Target, a SnoaL-like domain-containing protein from Helotiales: MAKSKTSEEVSVLAAIQSFSDAIKENSAESLRSLTLSSGSCTRTGINPSSHVNISQAELVGYISDAAKYGDIEGRFDPDEALVKVDGDLAMVWTAWTSFKAGEMTHKGRIVFVLAKSKDDGKWLIVSMPITWSPFE

Starting design, a 70-residue minibinder: SIAGRRFRNAEEIREFIAELKAEMSRLQDQMEEVLERPDDNANREYRRLLRRFFRVGEMHDEAMELLAAA

The two are predicted to dock like this:
């Protein structure tokens, strides 16, 4: 029998689902509201010299501009994602697949790091190291 | 005019939009290639391509507005 999720784990996964939904909706406003603009997104390369670090604000801009010439989507399975929560800090380890015009373009792994806002209790994505490769 | 280009009709604007979309797609491919090279300059090159990608996106937005007004 699979372990039940706590209410906080559900809330954390809901934030990731909202991020996925915001990509599909091409909503830069929603993406900005879910992410810390100064947070880092590390794209892993083939070796350490190829790793690239950009801000989450830059990632949001890239996603928004990429949607201008085709539907894009990022998907994950919340039942397969690993969630850890400790107080105001959370982590989600999950497979992630990217789609363009309904066809898979990339697959890989994201680690989402989240912090809970003291002001409203909402989970904010503060970094997302990513590794994936083009889907053949 | 956009980036020094003048357009006589909506068809020329549509052709320009198609060029911009193709350029954005090429830039995406180039950014992905950066991750495949063992290059100490990968971060700098990726960011240079990303800035160019944003500039092309702005031209696309301007072209779309011009098309809507044509």
């Amino acid at each position: 029998m699979a372990k039940s999720k706590t209410s906080e784990e559900v809330s954390v996964l809901a934030a990731i689902q909202s991020f996925s939904d915001a990509i599909k909706e091409n909503s830069a406003e929603s993406l900005r509201s879910l992410t810390l603009s100064s947070g880092s997104c590390t794209r892993t390369g083939i070796n350490p010299s190829s790793h690239v670090n950009i801000s989450q604000a830059e990632l949001v801009g890239y996603i928004s501009d990429a949607a201008k010439y085709g539907d894009i989507e990022g998907r994950f399975d919340p039942d397969e994602a690993l969630v850890k929560v400790d107080g105001d800090l959370a982590m989600v380890w999950t497979a992630w697949t990217s789609f363009k015009a309904g066809e898979m373009t990339h697959k890989g792994r994201i680690v989402f790091v989240l912090a809970k806002s003291k002001d409203d209790g909402k989970w904010l994505i503060v970094s997302m190291p990513i590794t994936w490769s083009p889907f053949e | 005019s956009i980036a020094g280009r003048r357009f006589r009709n909506a068809e020329e604007i549509r052709e320009f939009i198609a060029e911009l979309k193709a350029e954005m797609s090429r830039l995406q491919d180039q950014m992905e290639e950066v991750l495949e090279r063992p290059d100490d300059n990968a971060n700098r090159e990726y960011r240079r391509l990303l800035r160019r990608f944003f500039r092309v996106g702005e031209m696309h937005d301007e072209a779309m507005e011009l098309l809507a007004a044509a």

The site combines a target helix bearing Glu58, Tyr62, Asp65, Lys68 and Tyr69 with a stretch running from Arg43 to Ile54. The binder covers it with two helices and their connecting loop. All structures and outcomes here come from computation, and none has been measured. Each mutant carries binder substitutions made on, and compared with, the best design so far.

Problem: Briefly, what does R37H+D39A do to binding?

Solution: It impairs predicted binding. The binder's loop residues Arg37 and Asp39 make backbone hydrogen bonds to target Ser50 and Ser49, respectively, while their replacements only graze these serines. The original side chains may help position the loop backbone.

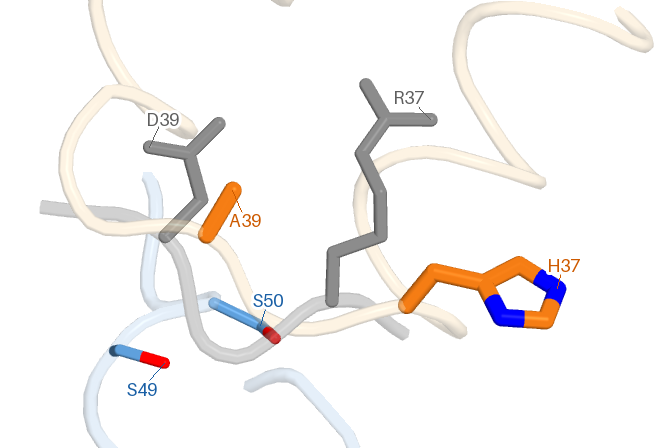
R37H+D39A beside target Ser49 and Ser50, with old side chains gray, new ones orange and target residues blue. Throughout, dashed lines are the polar contacts of just the one model drawn; some don't hold up in repeat predictions, and the text doesn't count them.

Problem: Does N43Q strengthen the binder's hold?

Solution: No, predicted binding gets much weaker. Asn43, on binder helix 2, only brushes target His51, Val52 and Asn53, yet the mutant cannot be placed reliably. Such light contacts do not explain the loss.

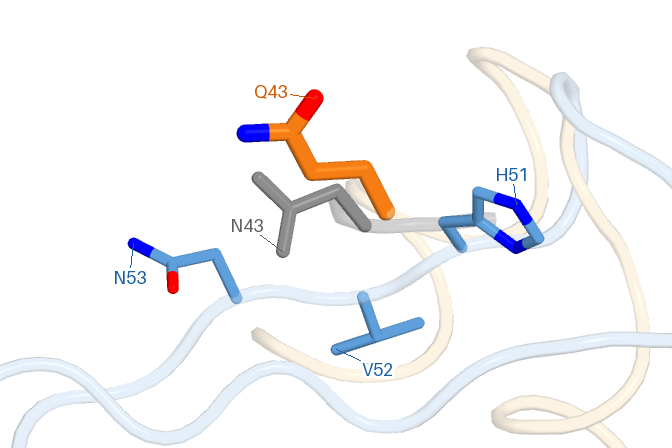
N43Q laid onto the earlier pose, near target His51, Val52 and Asn53.

Problem: Would P38A+A42L compromise the hold?

Solution: Yes, it is predicted to. Binder position 42, on helix 2, still rests against target Ser50, but loop position 38 loses most of its faint contacts. Binder Asp39 also loses its bond to target Ser49, suggesting a shifted loop.

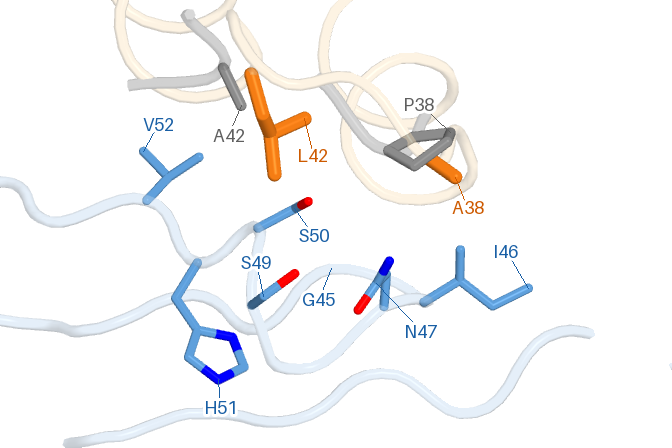
P38A+A42L with target Ile46, Asn47, Ser49 and Ser50.

Problem: Is M24R+L50I harmful or helpful?

Solution: Very harmful, by prediction. Binder Met24, on helix 1, lies against target Asp65 and Tyr69, and binder Leu50, on helix 2, against target Ile54 and Tyr62. The mutant has no dependable pose; either the new charge or the altered branching could spoil the packing.

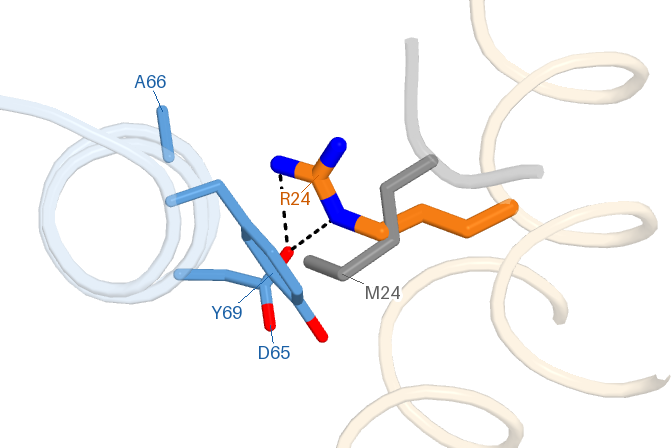
M24R with target Asp65, Ala66 and Tyr69.

Problem: In which direction does D40G+Y46W push binding?

Solution: Sharply downward, as modelled. Binder loop residue Asp40 hardly meets target Ser49, whereas Tyr46, on binder helix 2, hydrogen-bonds to target Arg43 and contacts Val52. A looser loop or an oversized ring could explain why docking becomes uncertain.

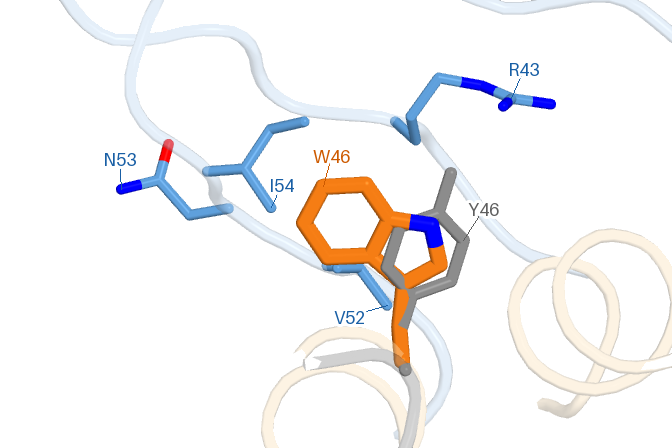
Y46W laid onto the earlier pose, near target Arg43, Val52 and Ile54.

Problem: Would R37E count as an affinity-maturing change?

Solution: No, it erodes predicted affinity. Binder Arg37 bonds to target Ser50 through its backbone, yet reversing its charge leaves the binder's placement unclear. The side chain seems to matter in a way this contact does not reveal.

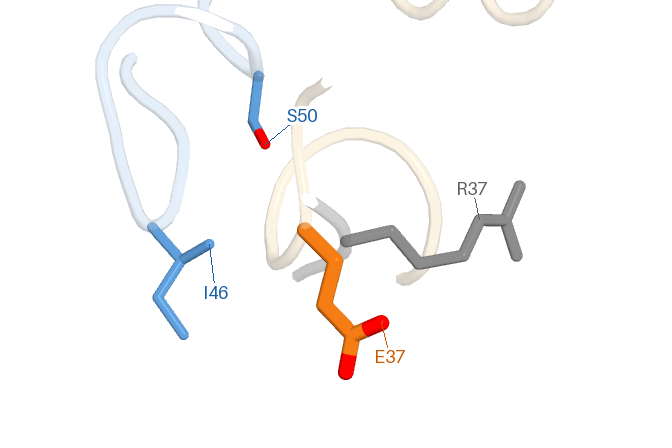
R37E laid onto the earlier pose, near target Ile46 and Ser50.

Problem: Briefly, what does A42L alone do to binding?

Solution: It greatly impairs predicted binding. Binder Ala42 sits against target Ser50, and no convincing pose emerges with leucine. Crowding is plausible, though leucine is accommodated alongside P38A, perhaps because removing proline lets the loop yield.

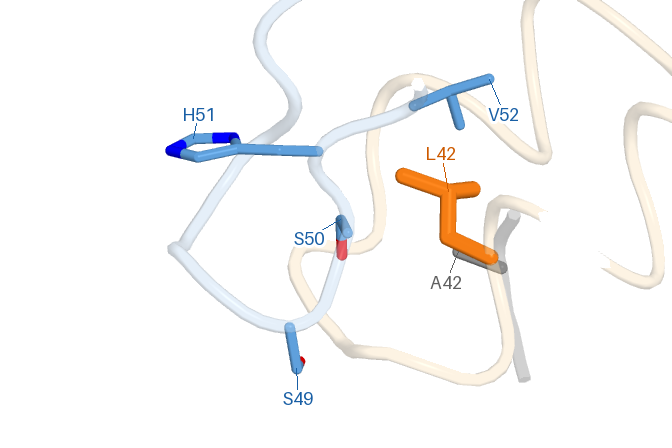
A42L laid onto the earlier pose, near target Ser49, Ser50 and Val52.

Problem: Does N43P strengthen the hold?

Solution: No, predicted binding gets far weaker. Binder Asn43 contributes little contact, but proline lacks a backbone amide hydrogen and may distort helix 2, which could explain the unsettled pose.

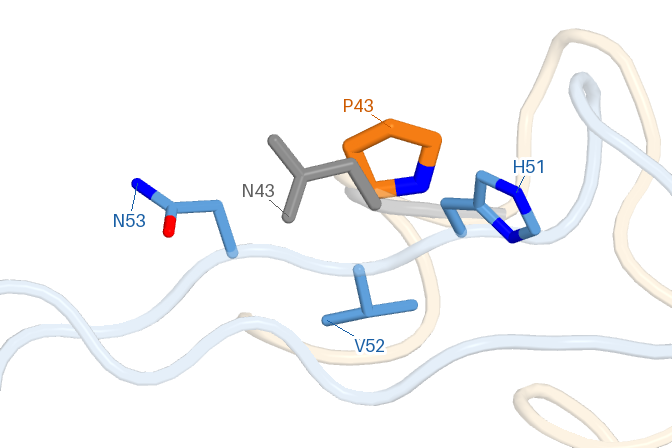
N43P laid onto the earlier pose, near target His51, Val52 and Asn53.

Problem: Would L35K+F53L compromise the hold?

Solution: Yes, severely, by prediction. Binder Leu35, on helix 1, nestles against target Arg43, Gly45 and Val52 and pairs its backbone with Ile46. Binder Phe53, on helix 2, covers target Tyr62, Asp65 and Ala66. The mutant finds no clear seat. Lysine may be repelled by target Arg43, but the substitutions' effects cannot be separated.

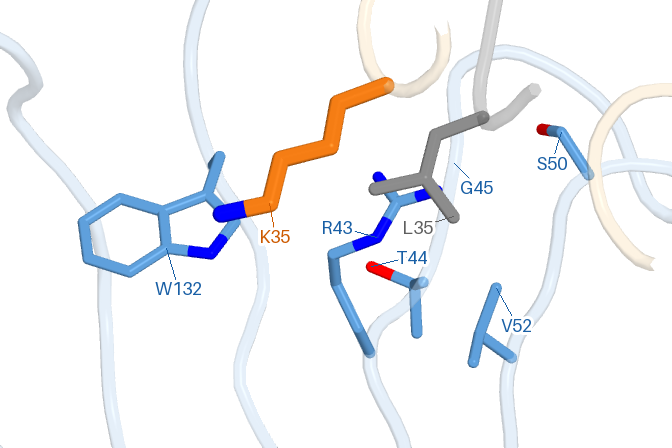
L35K with target Arg43, Gly45, Val52 and Trp132.

Problem: Is Y46E harmful or helpful?

Solution: Very harmful, as modelled. Glutamate could in principle pair with target Arg43, but it removes the ring lying on target Val52. No trustworthy pose results, suggesting that charge cannot replace this packing.

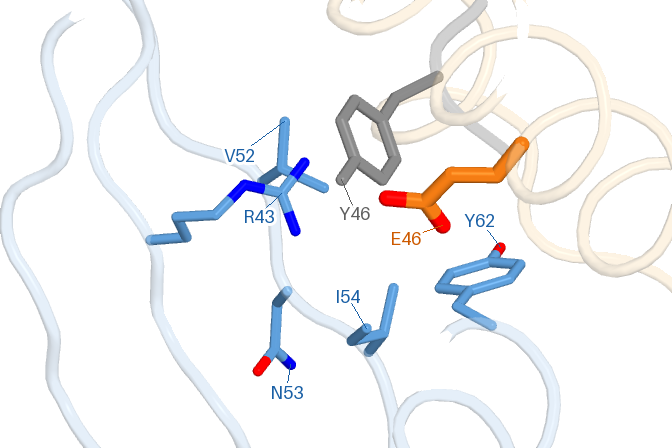
Y46E with target Arg43, Val52, Ile54 and Tyr62.

Problem: In which direction does D61V push binding?

Solution: Downward, by prediction. Asp61, on binder helix 2, forms a salt bridge with target Lys68. Valine touches that lysine but cannot complement its charge, and binder Gly57 loses its backbone bond to it. A new bond from binder Leu35 to target Ser50 apparently does not compensate. The starting design remains the best so far.

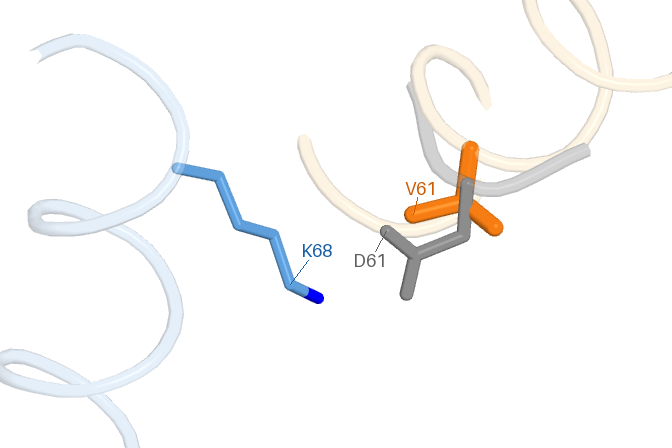
D61V with target Lys68.

Problem: Would S25K count as an affinity-maturing change?

Solution: Yes, predicted affinity rises greatly. Ser25, on binder helix 1, scarcely reaches target Tyr69, whereas lysine lies against it. Its long hydrocarbon stem probably suits the aromatic ring, outweighing a lost contact between binder Met24 and target Asp65. S25K is carried forward.

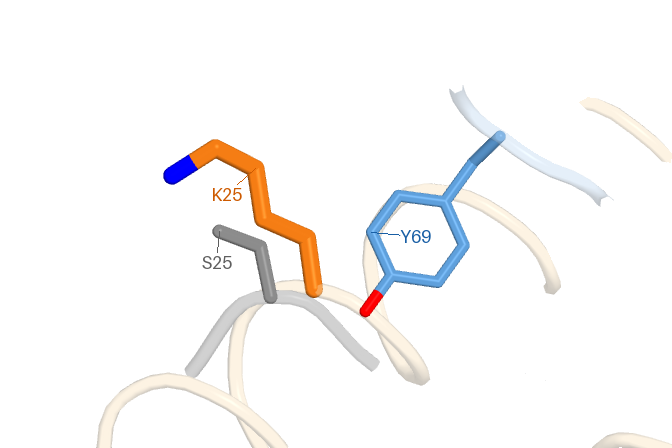
S25K with target Tyr69.

Problem: Briefly, what does L35H do to binding?

Solution: It badly impairs predicted binding. Binder Leu35 fits against target Arg43 and Val52 and keeps its backbone bond to Ile46, while histidine leaves the pose in doubt. As with lysine, a polar side chain seems ill suited here.

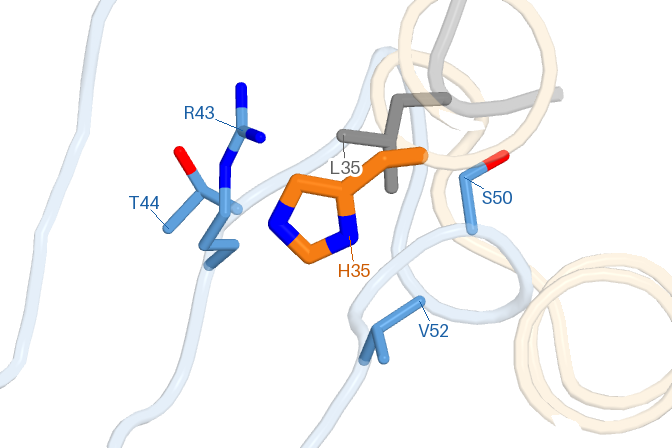
L35H laid onto the earlier pose, near target Arg43, Ser50 and Val52.

Problem: Does Y46F strengthen the hold?

Solution: No, predicted binding gets weaker. Both rings contact target Val52 and Ile54, and binder Asn43 even gains a bond to the target's Asn53 backbone. Binder Tyr46 shows no hydrogen bond to target Arg43 in the best design so far, so the contacts leave the hydroxyl's value unexplained.

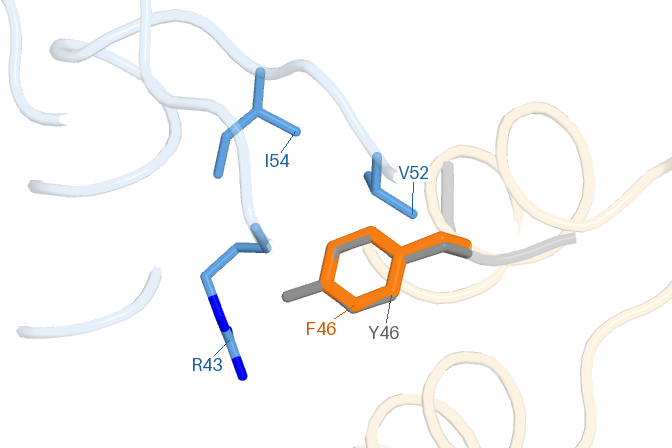
Y46F with target Arg43, Val52 and Ile54.

Problem: Would K21Y compromise the hold?

Solution: Yes, a large loss is predicted. Lys21, on binder helix 1, leans on target Tyr69, and the mutant cannot be positioned with confidence. A rigid ring may fit poorly where a flexible chain serves.

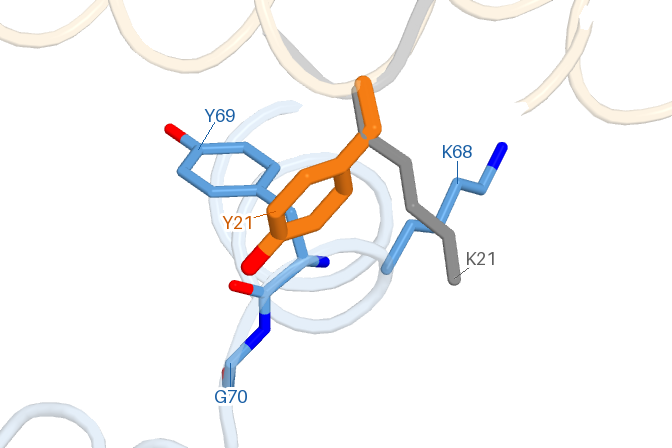
K21Y laid onto the earlier pose, near target Lys68 and Tyr69.

Problem: Is Q28D+N43Q harmful or helpful?

Solution: Helpful, by prediction. On binder helix 1, Asp28 keeps glutamine's hydrogen bonds to target Tyr62 and Tyr69, adding packing against Tyr69 and a salt bridge to target Lys100. Binder position 43 trades contact with target Val52 for a bond to the Asn53 backbone. Since N43Q alone hurts the starting design, its effect may depend on context, and neither substitution can take sole credit. Both are carried forward.

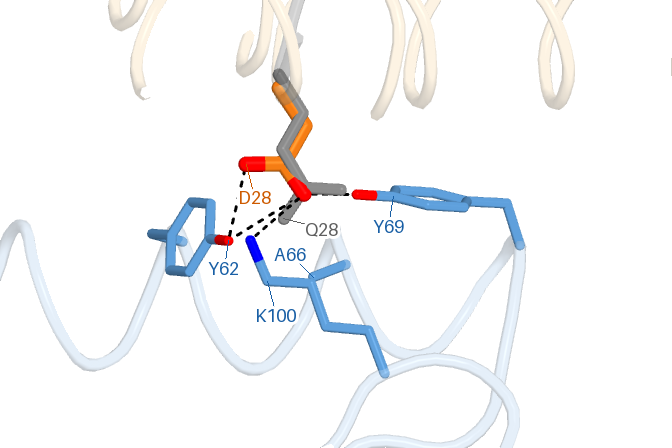
Q28D with target Tyr62, Tyr69 and Lys100.

Problem: In which direction does M24L+F53M push binding?

Solution: Upward, as modelled. Binder Leu24 retains methionine's contacts with target Lys68 and Tyr69. Binder Met53 still covers target Tyr62, Asp65 and Ala66 but gives up Tyr69. Binder Lys21 and Gln43 gain packing against target Lys68 and Asn53, respectively. The pair may allow a closer overall fit, and both are kept.

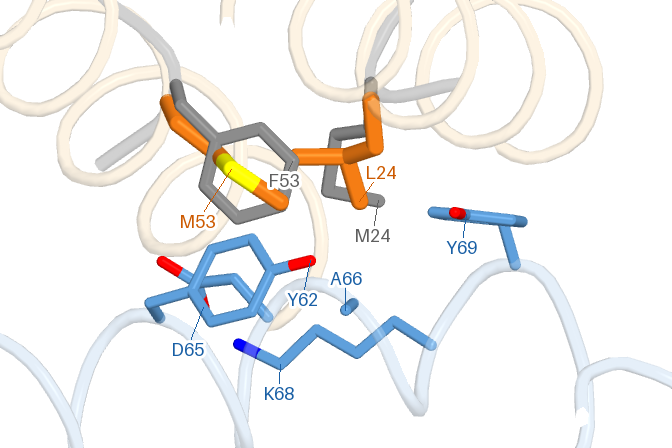
M24L+F53M with target Tyr62, Asp65, Ala66, Lys68 and Tyr69.

The best design overall, M24L+S25K+Q28D+N43Q+F53M, has a confidently modelled interface and is predicted to bind far better than the start: SIAGRRFRNAEEIREFIAELKAELKRLDDQMEEVLERPDDNAQREYRRLLRRMFRVGEMHDEAMELLAAA

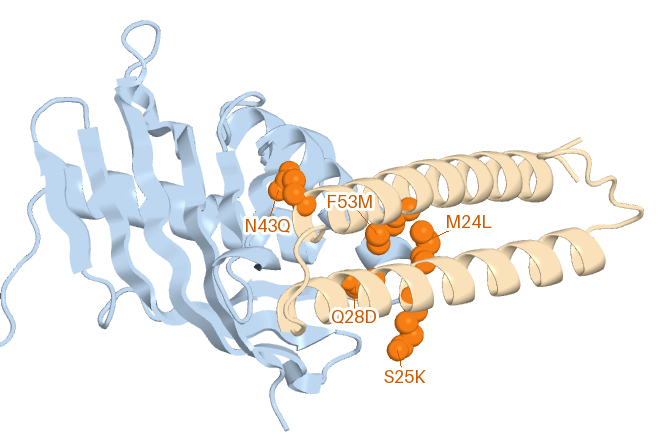
The final complex, with the target pale blue, the binder pale orange and side chains that differ from the start as orange spheres.

Along the target helix, the predictions favor binder Lys21, Leu24 and Lys25 around target Tyr69, and nonpolar binder Met31, Leu50 and Met53 against target Tyr62. They also favor complementary charges: binder Asp28, Glu32, Arg47 and Asp61 pair with target Lys100, Arg43, Glu58 and Lys68, respectively, though binder positions 31, 32 and 47 are never varied.

Near target Arg43 and Val52, they favor leucine at binder position 35 and tyrosine at 46, with a small Ala42 and the original loop facing target Ser49 and Ser50. On the binder, they disfavor polar residues at 35, tyrosine at 21, proline at 43 and valine in place of the acid at 61, and they support Gln43 only in the company of Lys25 and Asp28.